Researcher: The target is the ferrous iron transporter FeoA-like domain-containing protein from Pseudomonadota.

Target sequence: MSMTAQSTVSRPLWQLAVGESSHITAIEANTLGNAAQRLIDIGFREGQRVTCLMRPGFGAPHVYAVGGATYSLDQRTANVVFVSPESSA

Starting minibinder: MRIFRSVEGNVLVEIESKKEFESLRRKVKRVAKRLEKLRGRKFEYVNFYGPDKDGGYWIYVAEEVFEEAQ

Folding the sequences together gives this model.
Amino acid sequence: MSMTAQSTVSRPLWQLAVGESSHITAIEANTLGNAAQRLIDIGFREGQRVTCLMRPGFGAPHVYAVGGATYSLDQRTANVVFVSPESSA
Amino acid sequence: MRIFRSVEGNVLVEIESKKEFESLRRKVKRVAKRLEKLRGRKFEYVNFYGPDKDGGYWIYVAEEVFEEAQ
Repeated sequence: MSMTAQSTVSRPLWQLAVGESSHITAIEANTLGNAAQRLIDIGFREGQRVTCLMRPGFGAPHVYAVGGATYSLDQRTANVVFVSPESSA
Repeated sequence: MRIFRSVEGNVLVEIESKKEFESLRRKVKRVAKRLEKLRGRKFEYVNFYGPDKDGGYWIYVAEEVFEEAQ
């Protein structure tokens, strides 16, 4: 099947705006070591819905809701989690 | 005050009062410095932010430092 530009153009979770939801498309484990497995274990998995709840600014960690829980992720961590370019309900 | 855990044992703490933020910041800095000396290496995050556009302040630090600083 040919891919559309939209279906192949994932964006880092870090770019999700406050109040925006999307679905996780991939996690790039190469730069995080054990933290990548930790993310997967708590629910940051391909197909999972994630919502950005807060972006404090100043490069501070963002707050996300996933799997009924909330977590803060720093920029380095949120940049290895990729989401669909489309918002989801 | 709201507290959001990270996946790596840190906490992001939201504080709405400048006075409370400054008090906690001093305590966090003191605790972090002491624990770093005892453990022989620095914490990756001992970070302070604010005020944001809504007047909020933020601390990002290892959970053990935050717990002891309270």

Modeller: All structures and binding outcomes here are computed, not measured.

Researcher: What does E to L at binder position 8 do?

Modeller: Computed binding goes down. In a binder loop, E8 touches target A35 and forms a salt bridge with R76, despite lying near the negative D74. Leucine keeps only the A35 contact, so the lost attraction probably outweighs any relief from repulsion. The starting design stays.

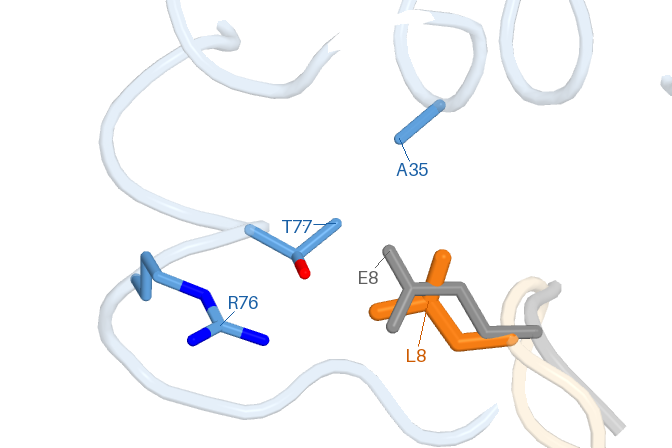
E to L at position 8, with the old side chain gray, the new one orange, and target A35, R76 and T77 blue. Only one of the repeated predictions is pictured each time, with dashes for its possible hydrogen bonds; the text counts only contacts that most of the models share.

Researcher: And L to I at position 12, with Y to V at position 49?

Modeller: That variant is predicted to bind far worse. From the binder's strands, L12 rests against target P61 and S72, and Y49 against the target loop residues F58, A60 and P61. The variant cannot be placed reliably, so its contacts are unknown, and neither replacement can be blamed alone.

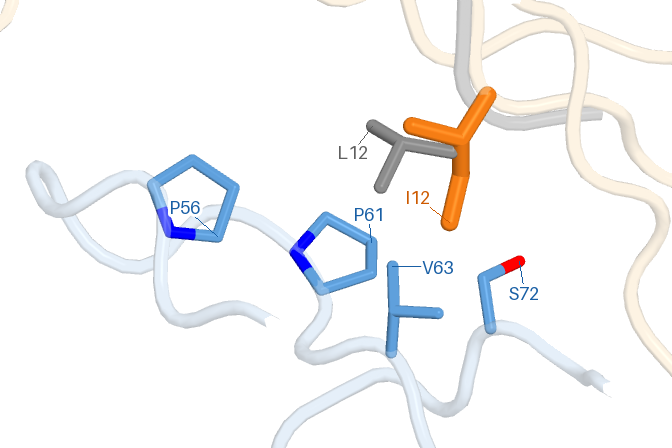
L to I at position 12, overlaid on the earlier design's pose, with target P56, P61, V63 and S72.

Researcher: What about Y to I at position 49 and D to I at position 52?

Modeller: The modelled interface deteriorates sharply. I49 keeps target F58 and A60 but loses P61, while binder loop position 52 only grazes target P56 and F58 with either side chain. Binder R2 loses target M54, and binder E8 trades A35 and its R76 salt bridge for D74 and T77. Isoleucine may cover the target loop less well than tyrosine's broad ring, though that effect is not isolated.

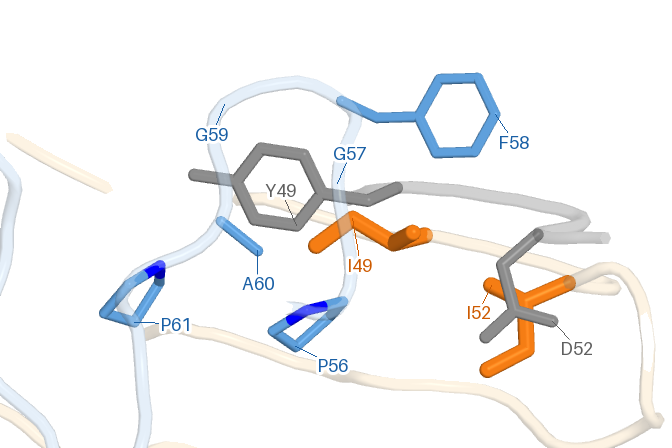
Y to I at position 49 and D to I at position 52, with target P56 through P61.

Researcher: How does V to I at position 7 fare with Y to H at position 49?

Modeller: The calculation strongly disfavors it. Binder V7, in a loop, meets a hydrophobic patch of target L39, I42 and L73. Isoleucine retains only L39 of these, adding A35, T77 and a backbone hydrogen bond to R38. Binder H49 reaches only target F58, and binder E8 loses A35 and R76. Poorer coverage of either nonpolar surface could contribute.

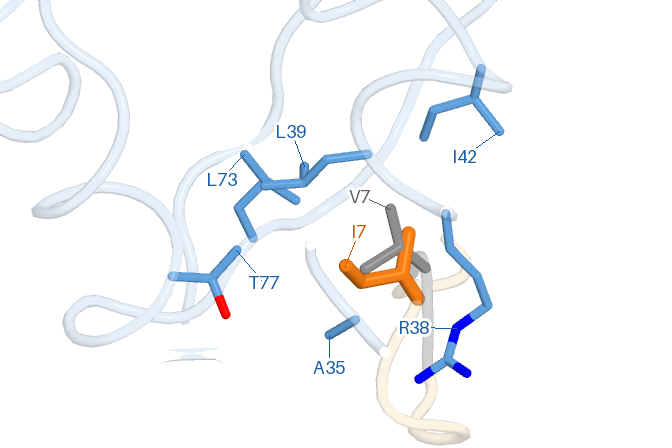
V to I at position 7, with target A35, R38, L39, I42, L73 and T77.

Researcher: What happens with F to L at position 4 and Y to E at position 49?

Modeller: Computed binding falls steeply. F4, on the binder's first strand, lies against target M54 and V63. The variant has no dependable placement to inspect. Shrinking F4 and putting a charge beside the nonpolar target loop are both plausible costs.

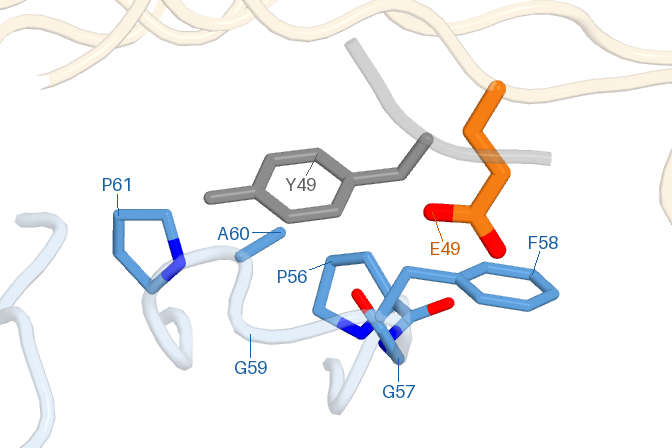
Y to E at position 49, with target P56 through P61.

Researcher: And L to M at position 12 alone?

Modeller: It is predicted to be very damaging. Methionine keeps target P61 and S72 and adds P56 and A60, but binder E8 loses target A35 and the R76 salt bridge. The longer, flexible side chain may shift the binder's seating, so touching more residues need not mean fitting better. The starting design remains the best design so far.

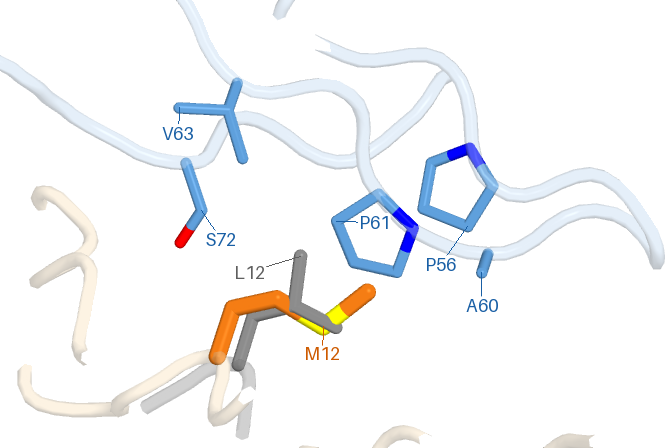
L to M at position 12, with target P56, A60, P61, V63 and S72.

Researcher: What comes of R to P at position 5?

Modeller: The modelled interface improves, and this becomes the best design so far. Both residues make the same backbone hydrogen bonds from the binder's first strand to target S72, so the contacts do not explain the gain. Proline's ring might hold the backbone in a shape suited to that pairing.

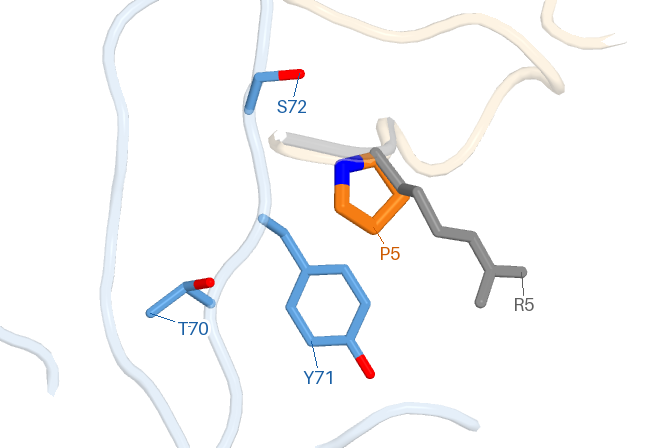
R to P at position 5, with target T70, Y71 and S72.

Researcher: With P5 in place, what about S to D at position 6?

Modeller: The variant is predicted to bind worse and is dropped. Either residue at this strand position just brushes target S72, leaving no clear explanation in the contacts.

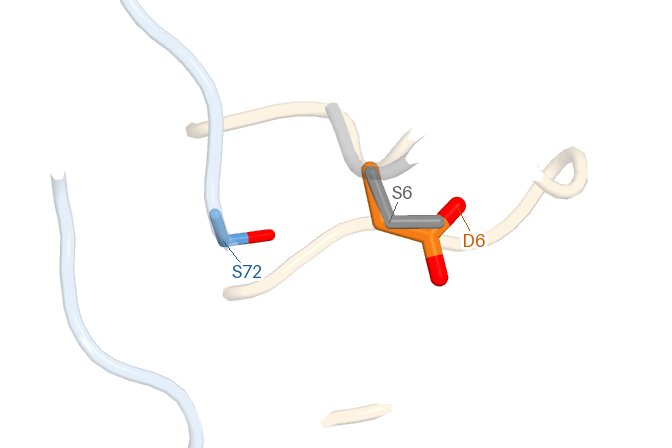
S to D at position 6, with target S72.

Researcher: How about V to L at position 7 with E to Q at position 14?

Modeller: Computed binding goes up, and both are carried forward. In the P5 design, V7 touches target L39 and I42, and its backbone bonds to R38. Leucine instead nestles against R38, L39 and L73. On the binder's second strand, Q14 settles against target M54, which glutamate hardly reaches, while binder R2 loses it. Binder S6 gains a hydrogen bond to the target S72 backbone. Either a larger hydrophobic residue or a neutral neighbour for M54 could be helping.

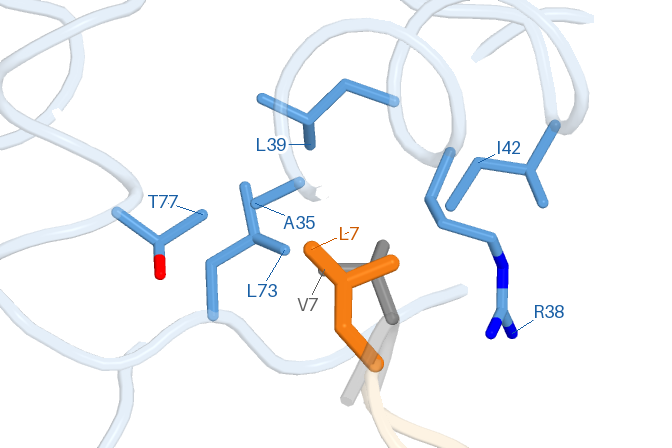
V to L at position 7, with target R38, L39, I42 and L73.

Researcher: What about S to D at position 6 together with L to E at position 38?

Modeller: The calculation disfavors the pair. D6 loses serine's hydrogen bond to target S72, while position 38, in the binder's helix, has no lasting target contact either way. Aspartate is a reasonable suspect given its earlier result, but an effect on the helix cannot be excluded.

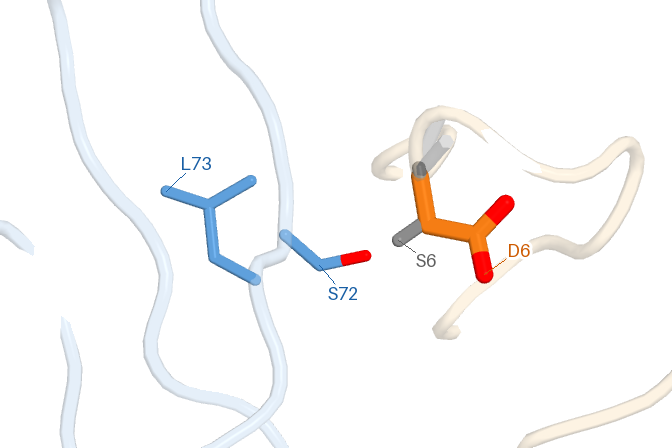
S to D at position 6, with target S72 and L73.

Researcher: And F to Y at position 4?

Modeller: The modelled interface deteriorates, so F4 stays. Both rings contact target M54, V63 and T70, with the same backbone hydrogen bond to S72. The contacts show no cause, although the added hydroxyl may be costly to bury on this largely nonpolar surface.

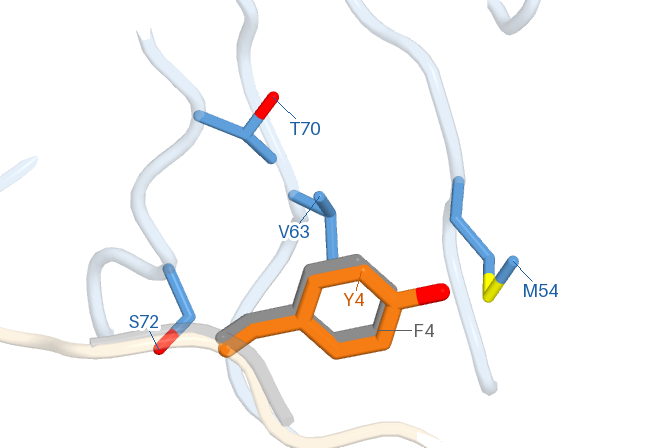
F to Y at position 4, with target M54, V63, T70 and S72.

Researcher: What does S to D at position 6 do alongside L to P at position 7?

Modeller: The pair is predicted to be tolerated, with essentially no change, and is not adopted. Binder positions 5 and 6 each lose a hydrogen bond to target S72. P7 keeps target L73 and exchanges R38 and L39 for I42. Since earlier D6 variants are disfavored, proline may be offsetting a cost.

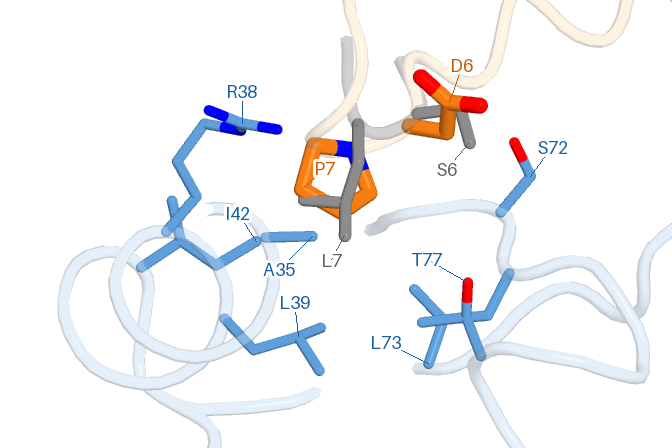
L to P at position 7 and S to D at position 6, with target R38, L39, I42, S72 and L73.

Researcher: And L to P at position 7 with Y to H at position 45?

Modeller: This variant is predicted to bind better and becomes the best design so far. P7 keeps target R38, L39 and L73, adding I42 and a backbone hydrogen bond to R38. In another binder loop, H45 gives up tyrosine's hydrogen bonds to target D74 and R76. Binder E8 bonds to target T77 while nearing the like-charged D74, and binder P5 and S6 each lose a bond to target S72. Proline's compact ring may suit the hydrophobic patch, but the credit belongs to the pair.

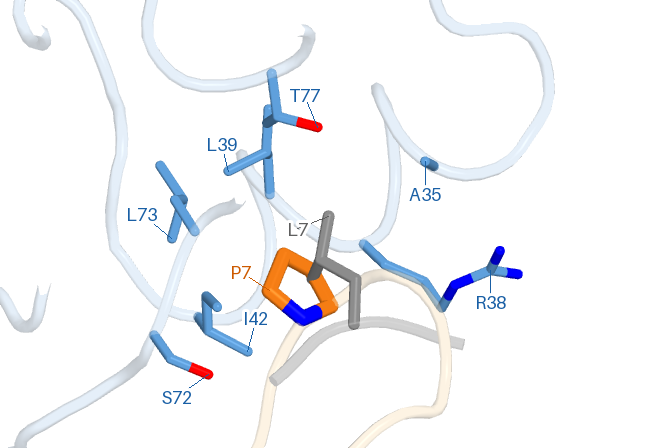
L to P at position 7, with target R38, L39, I42 and L73.

Researcher: What follows from F to H at position 4 and E to S at position 44?

Modeller: Computed binding drops a long way. H4 keeps target V63 and hydrogen-bonds to T70, but loses M54. Serine removes the salt bridge from binder loop residue E44 to target R76, and binder P7 loses target I42. Both hydrophobic contact and charge pairing may matter here.

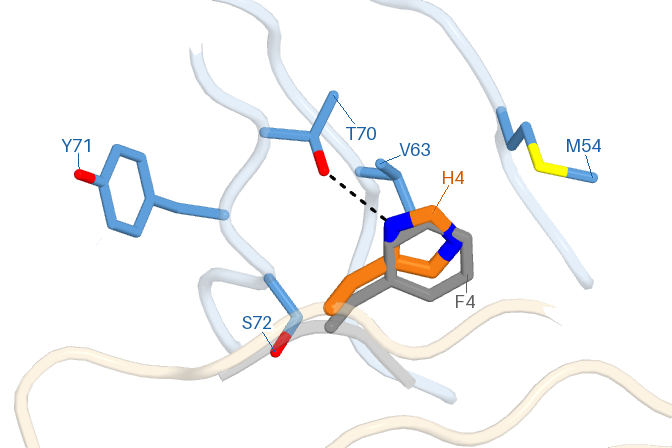
F to H at position 4, with target M54, V63, T70 and S72.

Researcher: And F to E at position 4 with E to I at position 8?

Modeller: These are predicted to be severely damaging. Like histidine, E4 bonds to target T70 and loses M54, which binder Q14 also leaves. I8 sheds the repulsion from target D74 but also the hydrogen bond to T77. Although the replacements are not separated, a polar bond again seems a poor substitute for phenylalanine's ring.

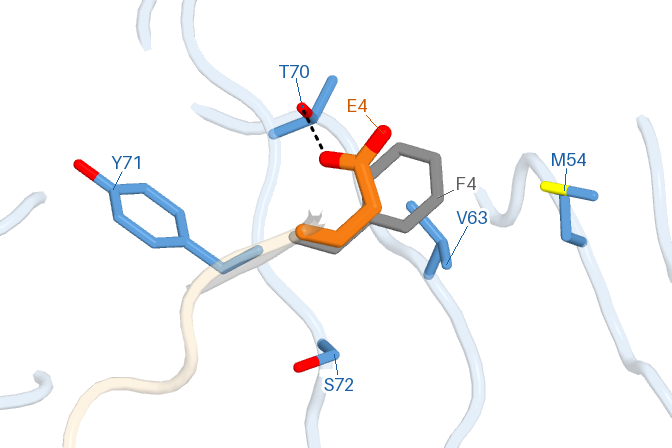
F to E at position 4, with target M54, V63, T70 and S72.

Researcher: What about P to Q at position 7 and D to M at position 52?

Modeller: The variant is disfavored by the calculation. Q7 keeps target L73 but leaves R38, L39 and I42, hydrogen-bonding instead to T77 and the D74 backbone. Binder M52 makes fuller contact with target P56 and F58. Binder P5 and S6 gain hydrogen bonds to the target strand, while binder F4 and E8 lose theirs to S72 and T77. The gains perhaps fail to repay uncovering the target helix.

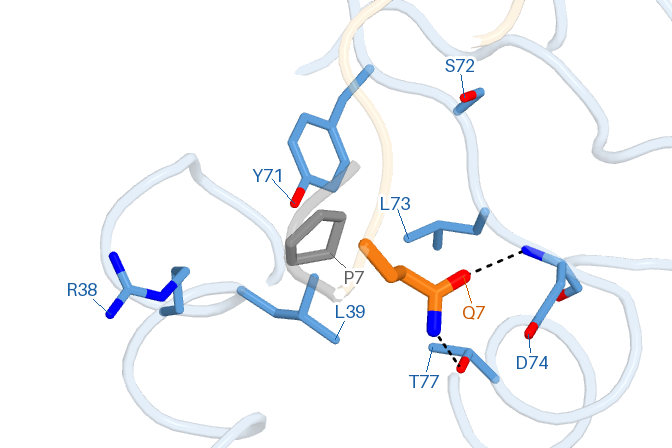
P to Q at position 7, with target R38, L39, L73, D74 and T77.

Researcher: Which design is best overall?

Modeller: It carries R to P at position 5, V to P at position 7, E to Q at position 14 and Y to H at position 45. It is predicted to bind far better than the start, with a confidently modelled interface.

Final sequence: MRIFPSPEGNVLVQIESKKEFESLRRKVKRVAKRLEKLRGRKFEHVNFYGPDKDGGYWIYVAEEVFEEAQ

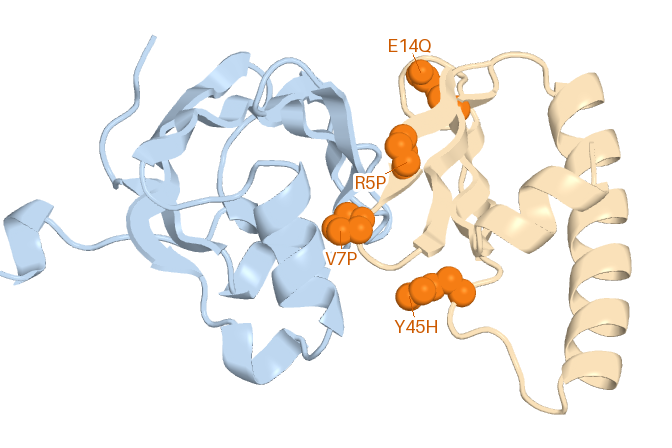
The final complex, with the target pale blue, the binder pale orange and side chains that differ from the start as orange spheres.

Researcher: What does this target want from a binder?

Modeller: The predictions favor backbone pairing with target S72, flanked by hydrophobic contacts. On the binder, that means proline at 5, phenylalanine at 4 against target M54 and V63, and a nonpolar residue such as proline at 7 against target L39, I42 and L73. Binder L12, Y49, W58 and Y60 cover the target loop from P56 to P61, though W58 and Y60 are never varied. Glutamates at 8 and 44 engage target T77 and R76, while binder Q14 and H45 have support only in combination.

The predictions argue against polar side chains at 4, aspartate at 6, aliphatic residues at 8 and methionine at 12. Every variant lacking Y49 also fares far worse in the calculation, always alongside another replacement, so keeping that tyrosine is the safer choice.